Researcher: The target is NADH-quinone oxidoreductase subunit C from the TACK group: MGLLKVEEEVVETLKRTFPEYVVEAKVQREKRVTVVVKRERLVEIARFLRDNLQFDHIASVSGVDYPEKNEFMVVYHVWSIPKKVLVALKTSVPRDNPHLSSLISVWEGVNYFERETWEMFGIIFDGHPNLSRFLLPEDWDRGFPFRKDFKLRTKPE

The starting nanobody, numbered sequentially along its chain, is: QVQLQESGGGLVQAGGSLRLSCAASGSFKIITSSDWDRQAPGKQRELVATIGILGITNYADSVKGRFTISRDNAKNTVYLQMNSLKPEDTAVYYCNAHVLGEDFRTEKYWGQGTQVTVSS

Predicted starting complex, target first:
Amino acid sequence: MGLLKVEEEVVETLKRTFPEYVVEAKVQREKRVTVVVKRERLVEIARFLRDNLQFDHIASVSGVDYPEKNEFMVVYHVWSIPKKVLVALKTSVPRDNPHLSSLISVWEGVNYFERETWEMFGIIFDGHPNLSRFLLPEDWDRGFPFRKDFKLRTKPE
Amino acid sequence: QVQLQESGGGLVQAGGSLRLSCAASGSFKIITSSDWDRQAPGKQRELVATIGILGITNYADSVKGRFTISRDNAKNTVYLQMNSLKPEDTAVYYCNAHVLGEDFRTEKYWGQGTQVTVSS
């Protein structure tokens, strides 16, 4: 019963602390935890991970398009160096109202990752200081290239 | 809003044992961390034991191997098991806890203290 004990305790602590907002929490494998949360308490859960569970190193932010569900999923990967555990903190947003609070107030390292996610998917991180293009051309007006329904139009001659 | 209530203190002979309890009541999400401190007459308050949210503990050198801090999240209670008690352990023991509230803010609370007296 000691194998995966830290991972299991992280999962059980999240479920106990946020029972209304943790949709799913599980040990994915050794040193890897997955947590799906409702976006309404994303900041509070992220702050809890940082402050109380020592997840203070952001590794990535990415998006996933689920057009069949009319949703995007946003995935934050965060490390606890002392625990050597990675948490995938996930939340869904409606595709037609794709807002969530930025986690910049929790981990400053999300800055460019959230910008990239906005630029590619059109997912809006409320409270982010600068959601502007930096990967696509500055005058880009062709939509969001990582959406599954993206189509590149040719200009008429 | 949140109250901490210590119990389990009293008079015990050297070599004996006591178990202190610190029960949290009120409306809150979870105890995030808790400490037991003690203060003997004329001395500074000293940290005795700590327990974090995942059950990681730490102890003052003077009590290592004799005292055990534990927590029961279902009862919102923190315990200090004190074994092999010495007259030097005589003090008022105070619990404190950091508690995540319903508003998702963490606040620190203190109990009133419980007297432990260890006779020769």

Modeller: All the structures and effects on binding discussed here are computed, not measured.

Researcher: What does K29R/L54V/F104W do, with one mutation in each of the binder's CDRs?

Modeller: Its predicted effect is negative. Neither this mutant nor the starting nanobody can be placed reliably on the target, so contacts offer no explanation. The start remains the parent sequence.

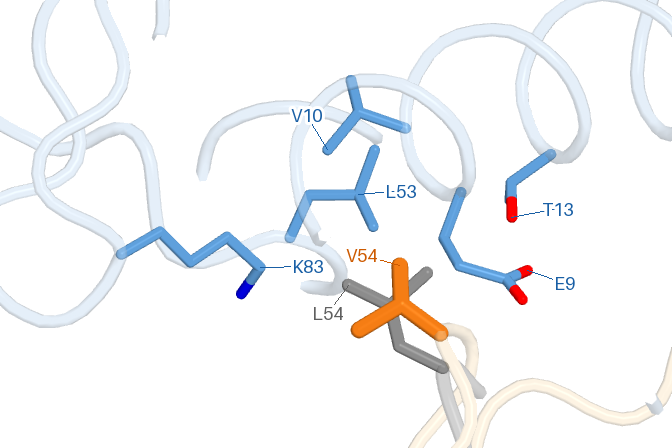
L54V is shown near target E9, V10, T13, L53 and K83, with the old side chain gray, the new one orange and target residues blue. Throughout, dashed lines are the polar contacts of just the one model drawn; the description keeps to bonds found in a majority of the models.

Researcher: What about I30T alone, in CDR1?

Modeller: Predicted affinity decreases. Threonine is smaller and more polar than isoleucine, but the binding position is still uncertain, leaving the cause unclear.

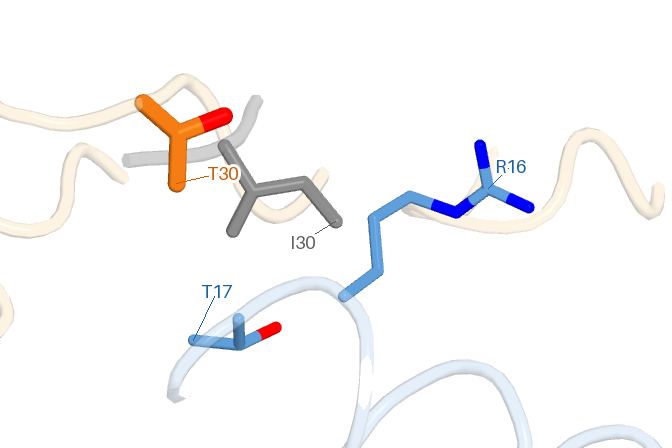
I30T is shown with target R16 and T17.

Researcher: And K29N/I30K/L54H, across CDR1 and CDR2?

Modeller: That is also expected to hurt. Two hydrophobic side chains become polar, no dependable pose emerges, and the parent sequence stays.

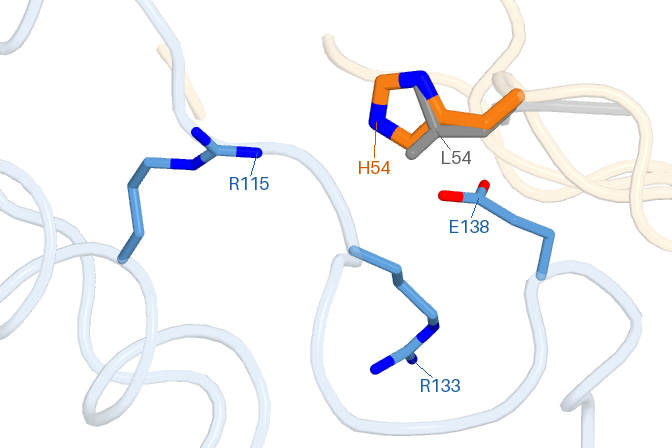
L54H appears near target R115, R133 and E138, with the old binder overlaid on the new pose.

Researcher: How does L100Y/F104L fare in CDR3?

Modeller: Predicted affinity increases, and this becomes the parent sequence. There is now a credible pose: binder Y100 rests against target T17, F18 and F48, while L104 meets target E44. A tyrosine ring plausibly suits those phenylalanines, though neither mutation is tested alone.

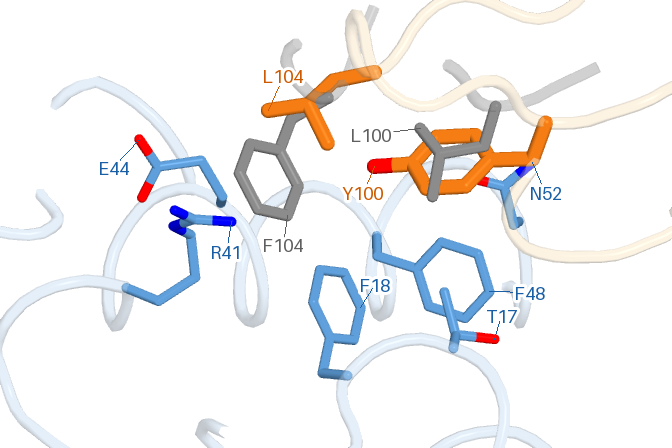
L100Y/F104L is shown with target T17, F18, R41, E44, F48 and N52.

Researcher: What happens on adding I30T/L54V/L104W?

Modeller: The predicted effect is strongly positive, and all three carry forward. Binder I30 simply lay against target R16, whereas T30 hydrogen-bonds to it and touches T17 and F48. The shorter V54 keeps target E9 and K83 but gives up V10 and L53. W104 reaches beyond target E44 to F18, Y21 and R41, as a broad ring can.

Elsewhere, binder I53 gains contact with target N52, binder K29 loses a hydrogen bond to the target's T17 backbone, and framework R71 approaches the similarly charged target R16. No mutation earns sole credit. I30T was unfavorable in the starting nanobody, so its effect may depend on its companions.

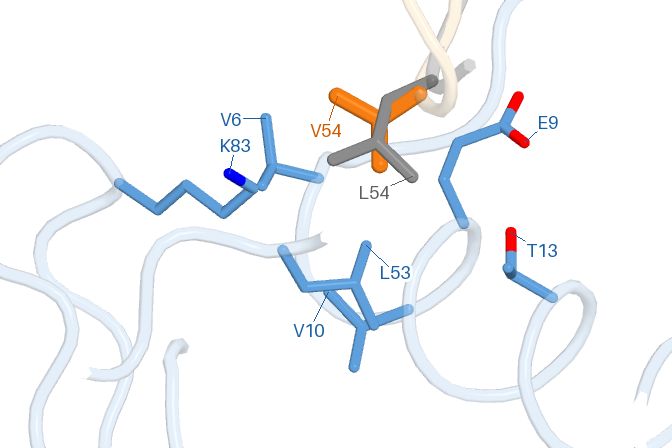
L54V is shown with target V6, E9, V10, T13, L53 and K83.

Researcher: What comes of K29R/G101L/W104L?

Modeller: Predicted affinity decreases sharply, so the parent sequence stands. Binder K29 only touched target T17, while R29 hydrogen-bonds to its backbone and forms a salt bridge with target E20. Binder position 101 makes no lasting contact either way. L104 keeps target E44 but loses F18, Y21 and R41. Losing the ring may be costly, as may losing glycine's flexibility in CDR3.

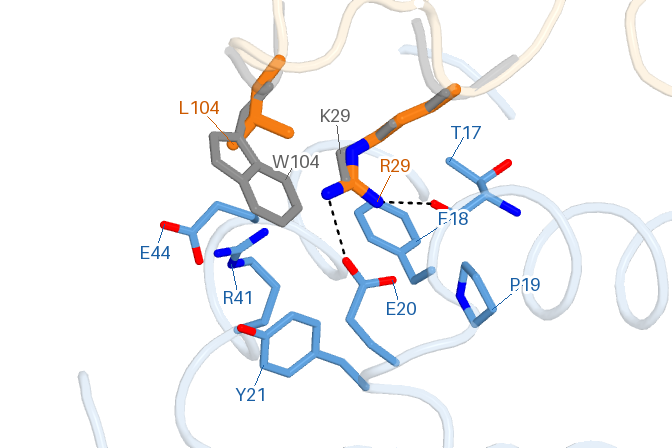
K29R/W104L is shown with target T17, F18, P19, E20, Y21, R41 and E44.

Researcher: And W104Y by itself?

Modeller: Predicted affinity is essentially unchanged, and W104 stays. Tyrosine retains target F18, R41 and E44, loses Y21 and adds a hydrogen bond to R41. Either ring seems able to cover this patch.

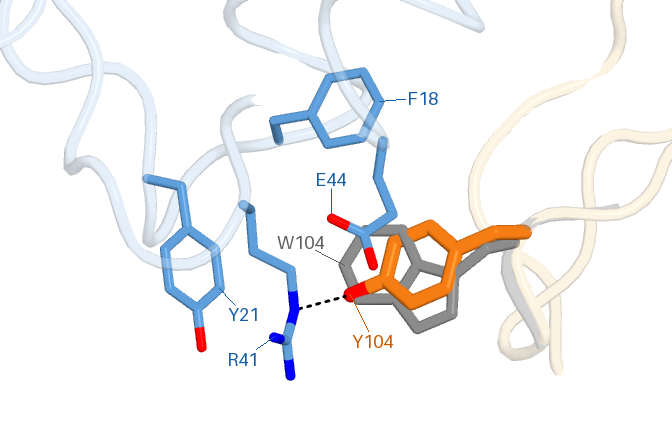
W104Y is shown with target F18, Y21, R41 and E44.

Researcher: What about T106I, further along CDR3?

Modeller: It is expected to hurt badly, and is dropped. Binder T106 hydrogen-bonds to target N52, while the mutant has no reliable pose. Isoleucine is bulkier and lacks a hydroxyl, which suggests that a small polar side chain matters here.

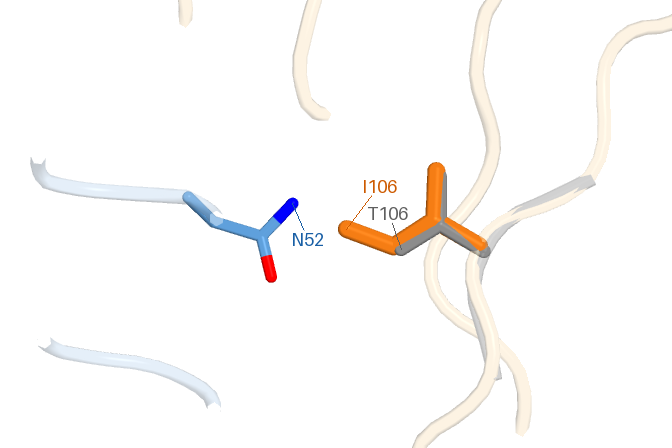
T106I appears beside target N52, with the mutant overlaid on the earlier pose.

Researcher: What does K29R do alone?

Modeller: The predicted effect is positive, and R29 joins the parent sequence. Simple contact with target T17 gives way to a hydrogen bond to its backbone and a salt bridge with target E20, although binder W104 loses touch with target Y21. Arginine's branched, charged tip probably reaches both partners more readily than lysine's. This points to G101L, W104L or both as the trouble in the earlier combination.

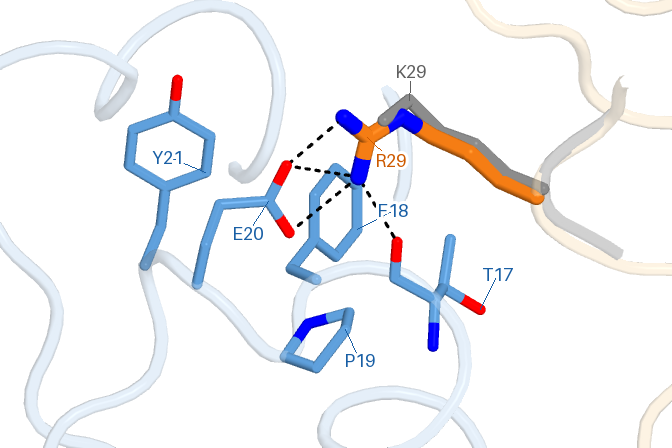
K29R is shown with target T17, F18, P19, E20 and Y21.

Researcher: How does V54K/W104Y compare with that?

Modeller: Predicted affinity decreases greatly, and the mutant is set aside. Binder V54 lay against target E9 and K83, and W104 against target F18, R41 and E44, but the placement is now uncertain. Since W104Y was tolerated before, suspicion falls on the long, charged lysine near target K83.

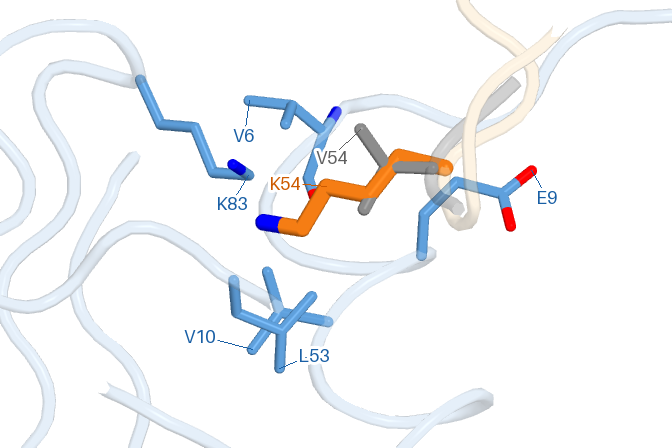
V54K is overlaid on the earlier pose near target V6, E9, V10, L53 and K83.

Researcher: And R29N/I53V/W104K?

Modeller: The predicted effect is strongly negative, with no trustworthy pose, so none is kept. Asparagine cannot form R29's salt bridge, and lysine lacks W104's ring. Valine shortens binder I53, which nestles among target T13, F48, N52 and L53. Any of these could contribute.

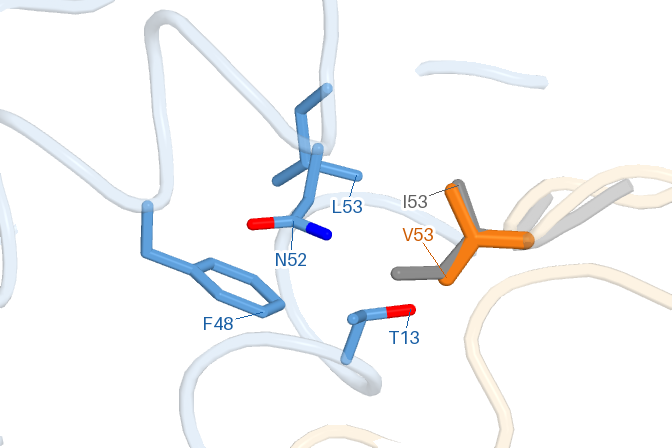
I53V is shown with target T13, F48, N52 and L53.

Researcher: What about R29K/T30V/V54L?

Modeller: These are expected to hurt considerably, and the parent sequence holds. The binder no longer settles in a clear position. K29 undoes a favorable mutation, V30 resembles threonine but lacks the hydroxyl that probably bonds to target R16, and L54 adds bulk beside target E9 and K83. Their shares of the loss cannot be separated.

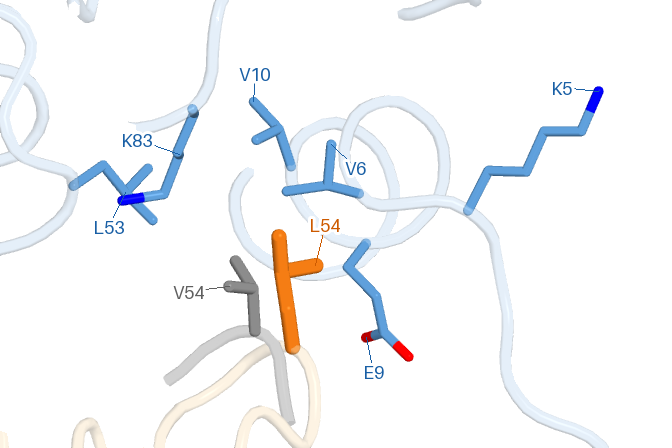
V54L is overlaid on the earlier pose near target K5, V6, E9, V10, L53 and K83.

Researcher: What does S34A do in CDR1?

Modeller: The predicted effect is about neutral, so S34 stays. Neither serine nor alanine makes sustained contact with the target, which fits that result.

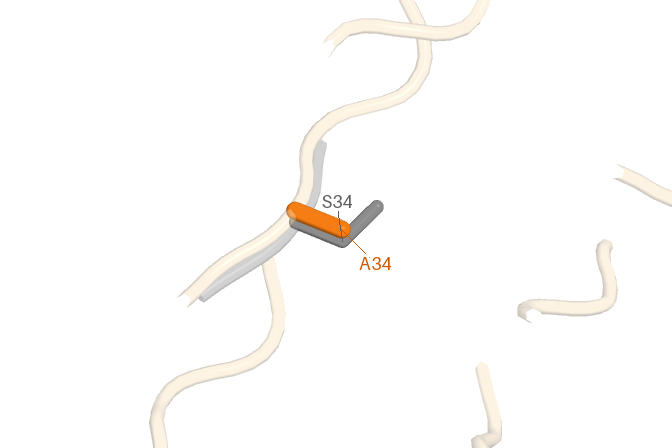
S34A is shown with no target residue near enough to draw.

Researcher: How about T30F/W104H?

Modeller: Predicted affinity decreases steeply, and both are discarded. With the pose uncertain, the cause is an inference. Phenylalanine's side chain cannot hydrogen-bond to target R16 and may crowd T17 and F48, while histidine offers less surface than tryptophan to target F18, R41 and E44.

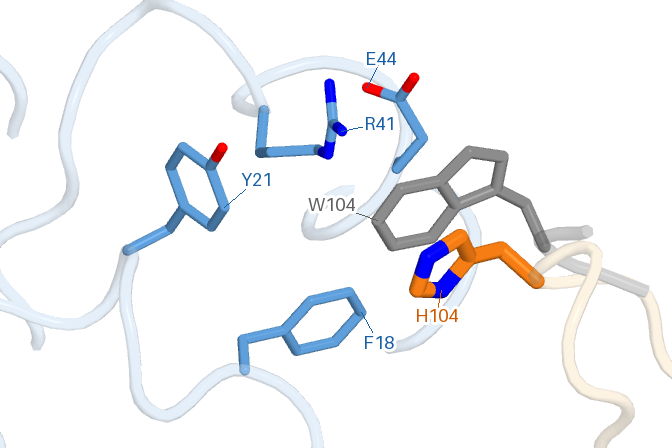
W104H is shown with target F18, Y21, R41 and E44.

Researcher: What follows from R29G/T32E/Y100D?

Modeller: The predicted effect is strongly negative, and the parent sequence is retained. The binder moves to a different pose. Previously, R29 held target T17 and E20, T32 grazed target F48 and N52, and Y100 covered target T17, F18 and F48. Now G29 hydrogen-bonds through its backbone to target K26, E32 hydrogen-bonds to target Y66 and touches M73, and both E32 and D100 form salt bridges with target K90. These new pairings apparently cannot make up for the abandoned interface.

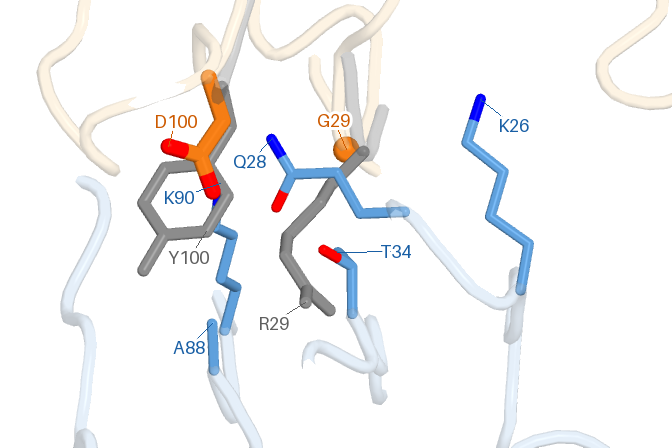
R29G/Y100D appears near target K26, Q28, T34, A88 and K90, with the old binder overlaid on the new pose.

Researcher: And R29N/V54A?

Modeller: That pair is expected to hurt a great deal, and is not adopted. No convincing pose remains. N29 lacks the charge to pair with target E20, and A54 may be too short to reach target E9 and K83, but neither is isolated.

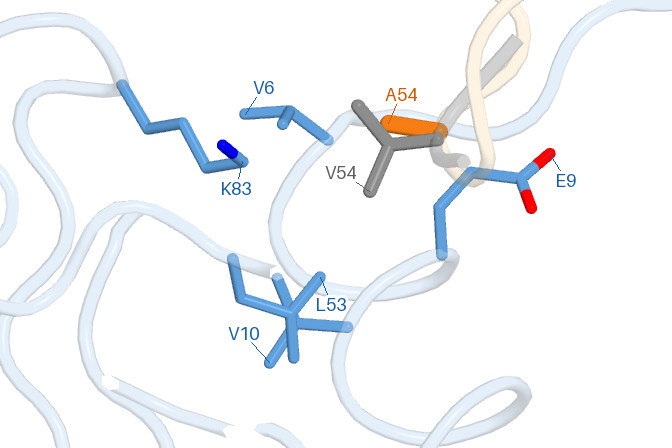
V54A is overlaid on the earlier pose near target V6, E9, V10, L53 and K83.

Researcher: Which design is best overall?

Modeller: It carries K29R/I30T/L54V/L100Y/F104W relative to the start, with far better predicted binding and a confidently modelled interface. Its sequence is: QVQLQESGGGLVQAGGSLRLSCAASGSFRTITSSDWDRQAPGKQRELVATIGIVGITNYADSVKGRFTISRDNAKNTVYLQMNSLKPEDTAVYYCNAHVYGEDWRTEKYWGQGTQVTVSS

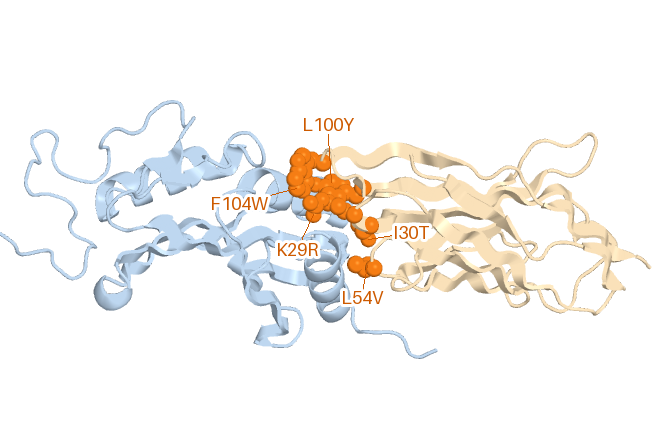
The whole final complex is shown with the target pale blue, the binder pale orange and side chains that differ from the start as orange spheres.

Researcher: What does this target want from a binder?

Modeller: The predictions favor covering the patch around target F18 and F48 with aromatic and aliphatic side chains, supported by polar contacts nearby. In CDR3, that means Y100 and a large ring at 104, either tryptophan or tyrosine. In CDR1, they favor R29 for target E20 and the T17 backbone, and the small, polar T30 for target R16. In CDR2, branched I53 and compact V54 fit against the target's helices. Framework N73 also touches target R16, and the like charge of binder R71 nearby appears tolerated.

They also favor keeping binder T106 over isoleucine, although its earlier bond to target N52 is not among the main final contacts. They argue against shortening position 29, removing the hydroxyl at 30, putting lysine or alanine at 54, or replacing the rings at 100 and 104 with charged or aliphatic side chains. Most of those warnings come from combined mutations, so they are less certain than the predicted preference for arginine over lysine at 29.